# Substitutions in an antibody Fv against a DUF6504 protein

The target is a DUF6504 domain-containing protein from a Bacillota bacterium.

Target sequence: MTHRVNAPIRVICRGKQPVAFSWGGRLYTIVQVIDSWKEMGEWWEKAPEITVYQVMTDDQGLYELHYQAVGRWILYKIYD

Starting Fv, with VH and VL each numbered sequentially: VH: QVQLQESGGDLVKPGGSLRLSCAASGFNANKLWGNWVRQAPGKGLEWLSSISPDSSTINYADSVKGRFTISRDNAKNSLYLQMNSLRAEDTAVYYCARAVQMTEDNKVLVYWGQGTLVTVSS VL: QSALTQPPSASGSPGQSVTISCTGTSSLIGDNDYVSWYQQHPGKAPKLMIYEVSGLYSGVPDRFSGSKSGNTASLTVSGLQAEDEADYFCSSNTDSGKIVFGGGTKLTVL

Modelled complex:
């Protein structure tokens, strides 16, 4: 089961690798990037390419984060 | 399960040396800062040293500078503290900790080990 | 003596609120958001509770909150419970890359 959030978040990176994010006033530490890939935006809307990260946090939560541009990250969904 | 495990604490005489190790398991700690923090019996926390993920930045507390050396081995997911010229006041529980660098000047200690006891006594 | 000053003790009854102060300098507290709070039960390692003055670490109950005014940061524990009995340490970062802890406050639940 997944829960779609689609909310802007702050992501802390070391280089290109996310290591933590904050959401809802809480800090989550990323222990593993399970998978990552790029998705193309719609050409007729000039939507940018995004990079998707599936991450696991230290409390074993599973999240999908979207990197859209410098300083623009989205928590897209939570995997229950 | 995310875990930091210290080892190497022992009883040692003044002037002696000791090497502490800290192994991270259940996660890759290579992108986090390494830290050592100690706590003398019945006392507060004292930060001792930090090392950046690539070992390019190393900081020491004045109390240990010149006597203690922090290092890391990212291939082994491990952090070390070499302690030389030990004194009675170095008696403490030694914690390793990993920090997220939230901003250039702000490091937050997000993971802690359970500590290893170092006793310096004649 | 630490550059961050905390009272040595604080107490409250179950269900009440307690506030623990942490006073330092403008470079440690007033001019930045570097304050964190750590909880330590007897015989256990410290645990991160609060980051950047007021943010919660994942898994920390909402009854913990942080704030600052001038050069004093505060940790407030509301709805006090027996398991909140512990030592609490504030921390900050210096401009030279060092971490500073307060002296600690022993919180007793009466």
């Amino acid at each position: 089961m997944t829960h779609r959030v689609n909310a802007p978040i702050r992501v802390i990176c070391r280089g290109k690798q996310p290591v933590a994010f904050s959401w809802g006033g809480r800090l989550y530490t990323i222990v593993q990037v399970i998978d990552s890939w790029k998705e193309m935006g719609e050409w007729w809307e000039k939507a940018p390419e995004i990079t998707v990260y599936q991450v696991m946090t230290d409390d074993q939560g599973l999240y999908e984060l979207h990197y859209q541009a410098v300083g623009r990250w989205i928590l897209y969904k939570i995997y229950d | 399960q995310v875990q930091l495990q210290e080892s190497g604490g022992d009883l040692v005489k003044p002037g002696g040396s000791l090497r502490l190790s800290c192994a991270a398991s259940g996660f890759n700690a290579n992108k986090l800062w390494g830290n050592w923090v100690r706590q003398a019996p019945g006392k507060g926390l004292e930060w001792l040293s930090s090392i950046s993920p690539d070992s390019s930045t190393i900081n020491y507390a004045d109390s240990v500078k010149g006597r203690f050396t922090i290092s890391r081995d990212n291939a082994k997911n491990s952090l070390y503290l070499q302690m030389n010229s030990l004194r009675a006041e170095d008696t403490a529980v030694y914690y390793c900790a990993r920090a997220v660098q939230m901003t250039e000047d702000n490091k937050v200690l997000v993971y802690w080990g359970q500590g290893t006891l170092v006793t310096v006594s004649s | 003596q630490s550059a961050l000053t905390q009272p040595p003790s604080a107490s409250g009854s179950p269900g009440q609120s307690v506030t623990i102060s942490c006073t330092g300098t403008s470079s440690l507290i007033g001019d930045n958001d570097y304050v964190s709070w750590y909880q330590q039960h007897p015989g256990k390692a410290p645990k991160l509770m609060i980051y950047e003055v007021s943010g919660l670490y994942s898994g920390v109950p909402d009854r913990f909150s942080g704030s600052k005014s001038g050069n004093t940061a505060s940790l407030t524990v509301s709805g006090l419970q027996a398991e909140d009995e512990a030592d609490y340490f504030c921390s900050s970062n210096t401009d030279s890359g060092k971490i500073v802890f307060g002296g600690g406050t022993k919180l007793t639940v009466l």

Every structure and outcome here is a computed prediction, and none comes from a measurement.

## 1. VL position 57

The first mutant changes Y to R at position 57 of VL, in CDR-L2. The tyrosine rests against target L27 and T29 and hydrogen-bonds to T29 and D58. The substitution is predicted to be harmless but brings no gain, so the starting design remains the parent.

R57 trades those contacts for a salt bridge with target D58, and some VH packing shifts. The charge pair probably makes up for the lost ring.

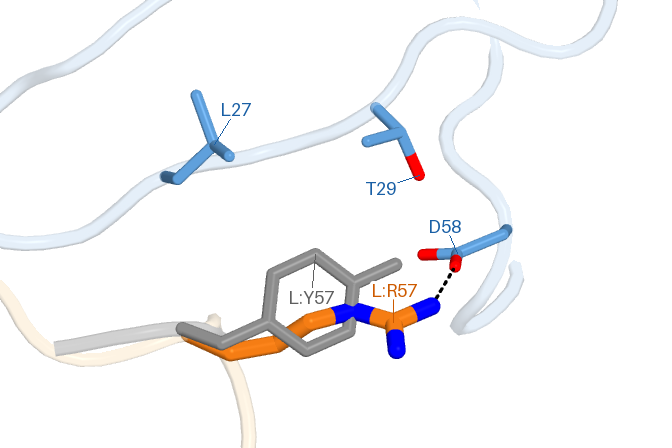
Y to R at VL position 57, with the old side chain gray, the new one orange and target L27, T29 and D58 blue. Dashes in these pictures mark polar contacts in a single prediction; only those that persist from model to model count as bonds in the text.

## 2. VL position 52

E to R at position 52 of VL reverses the charge of a CDR-L2 residue that forms a salt bridge with target R10. Predicted affinity falls sharply, and the mutant has no reliable bound pose. Repulsion between the two arginines is the likely cause.

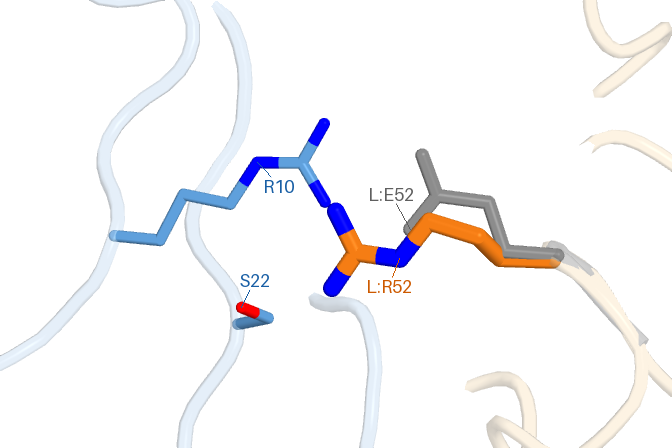
E to R at VL position 52, laid onto the parent's pose beside target R10 and S22.

## 3. VL position 51

Y to H at position 51 of VL replaces a framework tyrosine lying against target R26 and L27. This mutant ranks far worse.

H51 touches only L27, and VH V100 loses contact with target A20. The polar imidazole may be a poor partner for the hydrophobic side chain of L27.

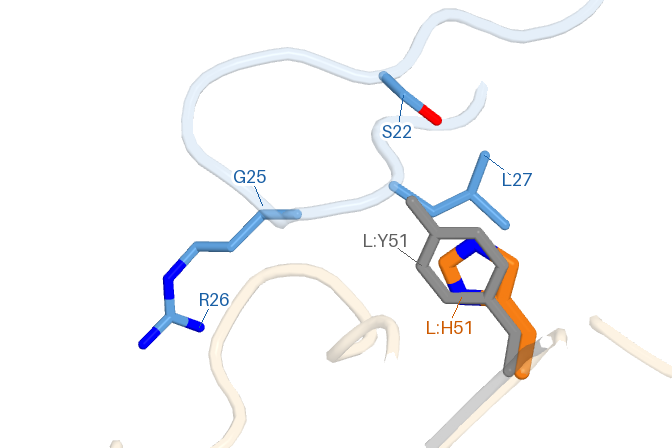
Y to H at VL position 51, with target S22, G25, R26 and L27.

## 4. VH position 26 and VL position 51

This mutant combines G to L at position 26 of VH with Y to P at position 51 of VL. The glycine, in CDR-H1, grazes target V31, while the tyrosine meets target R26 and L27. Predicted affinity is much lower.

The model cannot place the complex with confidence. Proline may distort the framework strand, or leucine may not fit where glycine did, and the two effects cannot be separated.

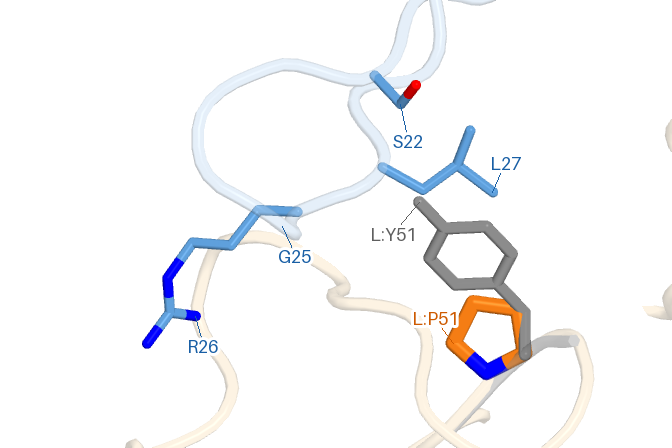
Y to P at VL position 51, laid onto the parent's pose near target S22, G25, R26 and L27.

## 5. VH position 101 and VL position 51

Q to E at position 101 of VH comes with Y to F at position 51 of VL. The glutamine, in CDR-H3, hydrogen-bonds to target R14, and the tyrosine leans on target R26 and L27. The mutant ranks better and becomes the parent.

E101 forms a salt bridge with R14, while F51 keeps both packing contacts without a hydroxyl. The added charge pair is a plausible reason, although neither substitution is tested alone.

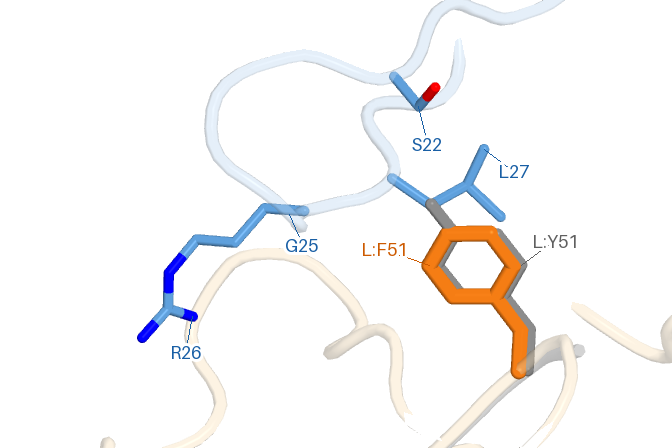
Y to F at VL position 51, with target S22, G25, R26 and L27.

## 6. VL position 55

G to N at position 55 of VL adds a side chain where CDR-L2 just brushes target G25. It is predicted to be very harmful, and no dependable pose emerges. Glycine may allow a close approach or a backbone shape that neighboring VL L56 needs to hydrogen-bond with the target.

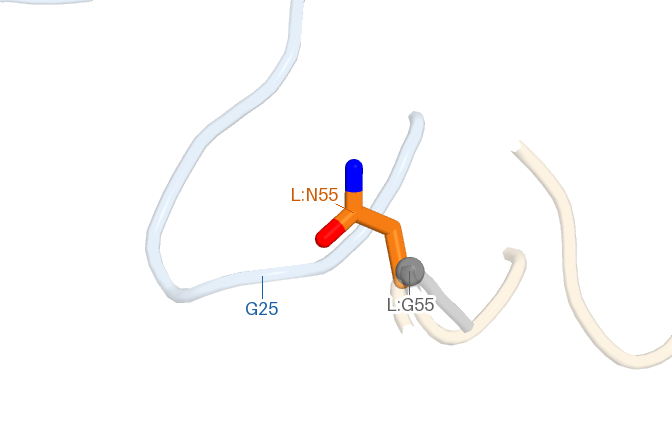
G to N at VL position 55, beside target G25.

## 7. VH positions 27 and 102

Here VH takes F to L at position 27 and M to E at position 102. F27, in CDR-H1, touches target V31. M102, in CDR-H3, lies against target I12 and L27 and makes a backbone hydrogen bond with R10. The mutant is far inferior by the score.

Its placement on the target is uncertain. Putting a carboxylate against two hydrophobic residues is probably costly, though the loss of the F27 ring may contribute.

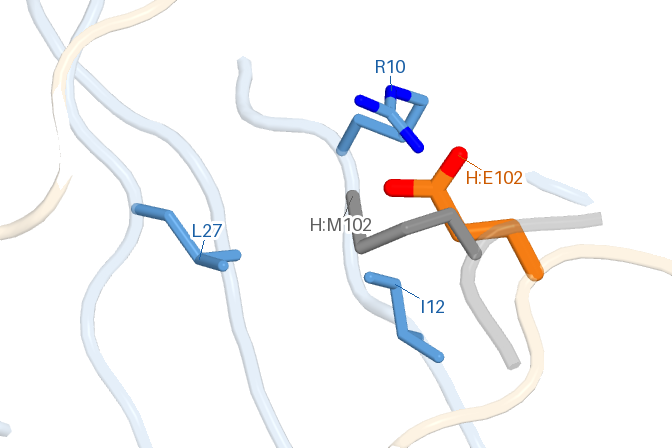
M to E at VH position 102, with target R10, I12 and L27.

## 8. VH position 54

D to W at position 54 of VH replaces a CDR-H2 aspartate that, in the current parent, forms a salt bridge with target R14. Predicted affinity falls steeply. W54 rests against R14, but this contact apparently cannot stand in for a negative charge.

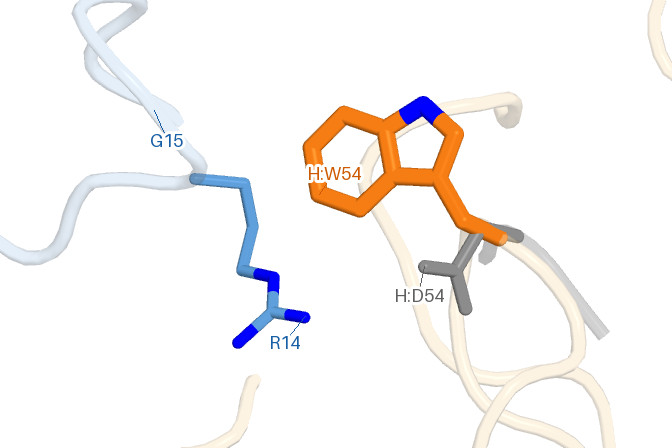
D to W at VH position 54, with target R14 and G15.

## 9. VL position 57

Y to T at position 57 of VL shortens the side chain that reaches target L27, T29 and D58. In this parent, the residue also makes a backbone hydrogen bond with target R26. The mutant ranks far worse, with no trustworthy pose.

Since arginine is tolerated here in the starting design, reach may matter more than aromaticity. Threonine is probably too short to engage D58.

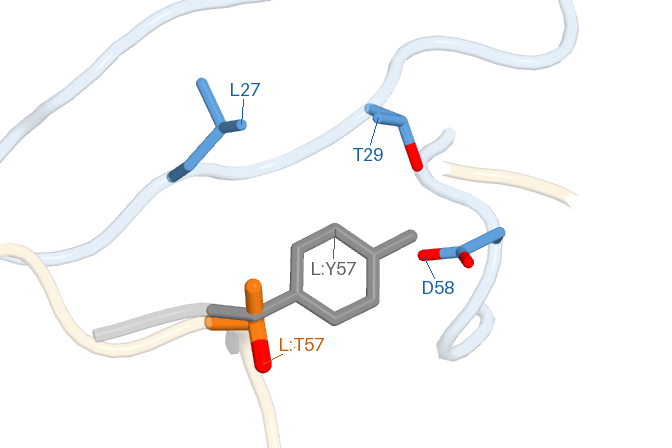
Y to T at VL position 57, laid onto the parent's pose near target L27, T29 and D58.

## 10. VH position 27 and VL position 56

F to Y at position 27 of VH is paired with L to F at position 56 of VL. F27 contacts target V31. L56, in CDR-L2, leans on target R26 and pairs its backbone with that of G25 and L27. Predicted affinity is lower than the parent's.

Both new residues keep these contacts, and VH Y111 gains a hydrogen bond to target D58, so the contacts do not explain the decline.

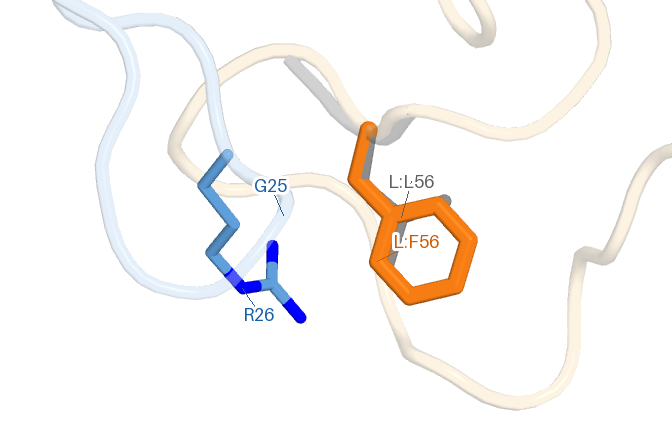
L to F at VL position 56, with target G25 and R26.

## 11. VH position 102

M to Y at position 102 of VH puts a ring in place of the methionine that meets target R10, I12 and L27. The substitution is predicted to be strongly harmful, and the bound arrangement is unresolved. A flexible, nonpolar chain seems to fit this patch better than a bulky ring with a polar tip.

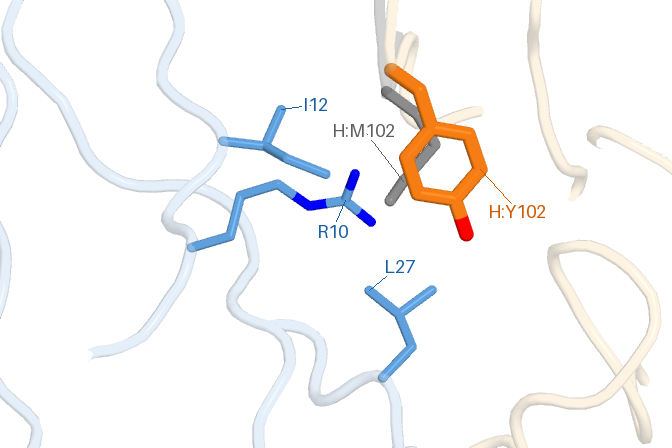
M to Y at VH position 102, with target R10, I12 and L27.

## 12. VH position 53

P to D at position 53 of VH replaces a CDR-H2 proline that sits against target R14. Predicted affinity rises, and this mutant becomes the parent.

D53 forms a salt bridge with R14, while VH D54 loses its own. Position 53 may simply be better placed to offer the arginine a carboxylate.

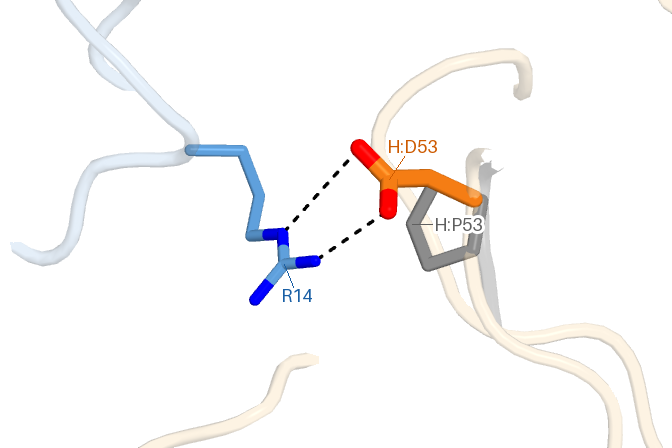
P to D at VH position 53, beside target R14.

## 13. VH position 29

A to L at position 29 of VH enlarges a CDR-H1 residue with no consistent target contact. The mutant is superior by the score and is carried forward as the parent.

L29 makes no lasting contact either, but other VH residues adjust. F27 now reaches target M56, and Y111 moves its hydrogen bond from target T29 to D58 while settling against T29. V2 loses its packing with D58, as does V110 with T29. The leucine may act indirectly, by reshaping its loop.

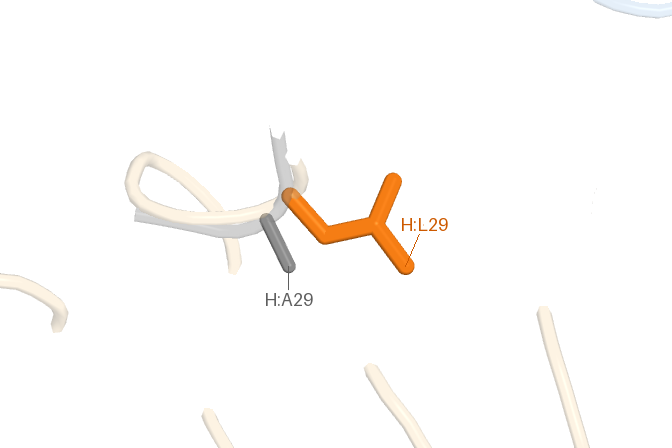
A to L at VH position 29, with no target residue near enough to draw.

## 14. VH position 32

L to I at position 32 of VH alters a CDR-H1 residue that only skims target V19. Predicted affinity is far lower.

I32 has no stable target contact. VH Y111 loses its packing against target T29, and VL S58 loses a hydrogen bond to the backbone of target L27. Branching closer to the backbone might disturb the loop and shift the whole Fv.

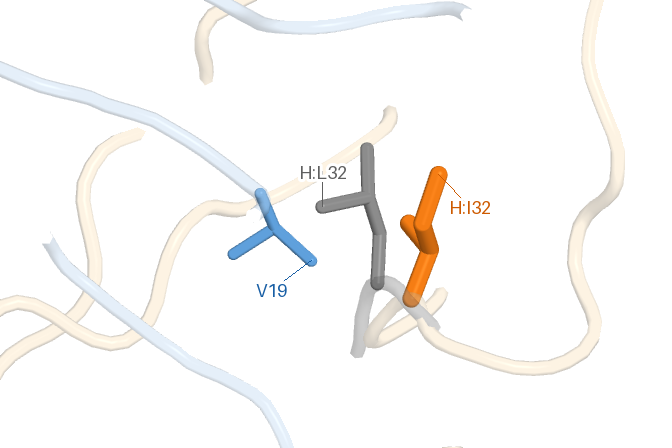
L to I at VH position 32, beside target V19.

## 15. VL position 51

F to V at position 51 of VL removes the ring lying against target R26 and L27. Predicted affinity is essentially unchanged, and the parent keeps F51.

V51 touches only L27, and VL S58 loses a hydrogen bond to that residue's backbone. Histidine also gives up R26 yet ranks far worse in an earlier parent, which suggests that hydrophobic contact with L27 is what counts.

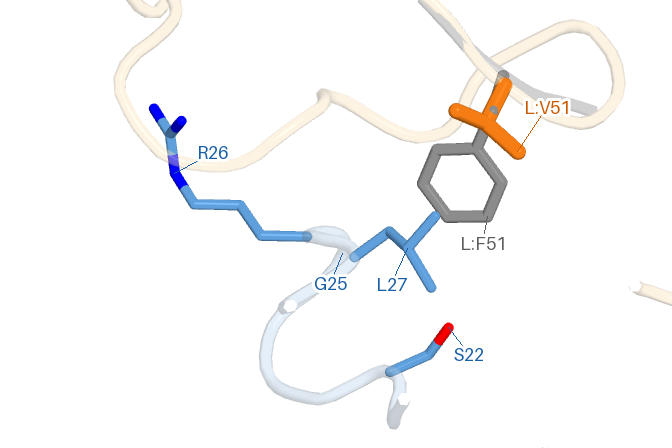
F to V at VL position 51, with target S22, G25, R26 and L27.

## 16. VH position 110

V to Q at position 110 of VH changes a CDR-H3 residue in light contact with target L27 and T29. The mutant ranks far worse and cannot be reliably placed. A longer, polar side chain may crowd this spot or unsettle the base of the loop.

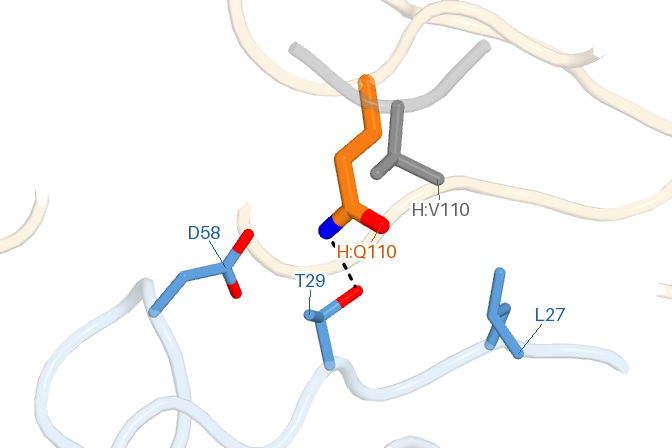
V to Q at VH position 110, with target L27, T29 and D58.

## The resulting design

The best design is mutant 13: VH: QVQLQESGGDLVKPGGSLRLSCAASGFNLNKLWGNWVRQAPGKGLEWLSSISDDSSTINYADSVKGRFTISRDNAKNSLYLQMNSLRAEDTAVYYCARAVEMTEDNKVLVYWGQGTLVTVSS VL: QSALTQPPSASGSPGQSVTISCTGTSSLIGDNDYVSWYQQHPGKAPKLMIFEVSGLYSGVPDRFSGSKSGNTASLTVSGLQAEDEADYFCSSNTDSGKIVFGGGTKLTVL

In VH it carries A to L at position 29, P to D at position 53 and Q to E at position 101, and in VL, Y to F at position 51. It ranks far better than the starting design, and its interface is predicted with confidence.

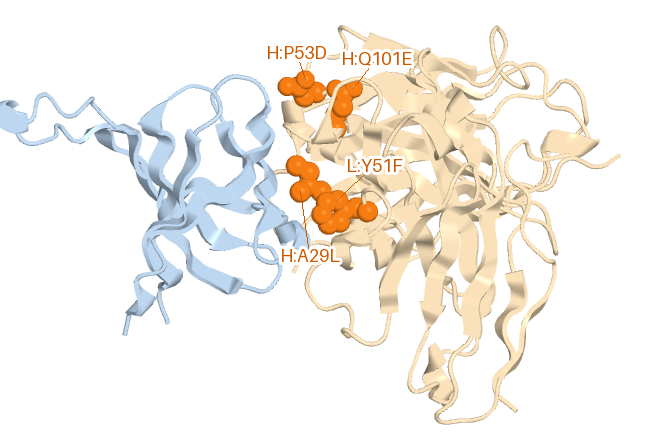
The final complex, with the target pale blue, the Fv pale orange and the side chains that differ from the start as orange spheres.

## What the predictions favor

The predictions favor acidic side chains facing the target's arginines: VH D53 and E101 at R14, and VL E52 at R10. VL D62 also pairs with target R26, though it is untested. Nonpolar side chains suit the patch around target I12 and L27, with methionine at VH 102 and phenylalanine or valine at VL 51. VL 57 appears to need a long side chain that can bond to target D58, while VL L56 and S58 pair with the target's backbone.

Residues with little or no contact also matter: the predictions prefer leucine at VH 29 and 32, valine at VH 110 and glycine at VL 55. They argue against a positive charge facing target R10, tryptophan in place of an acid beside R14, and polar replacements for the nonpolar side chains around L27.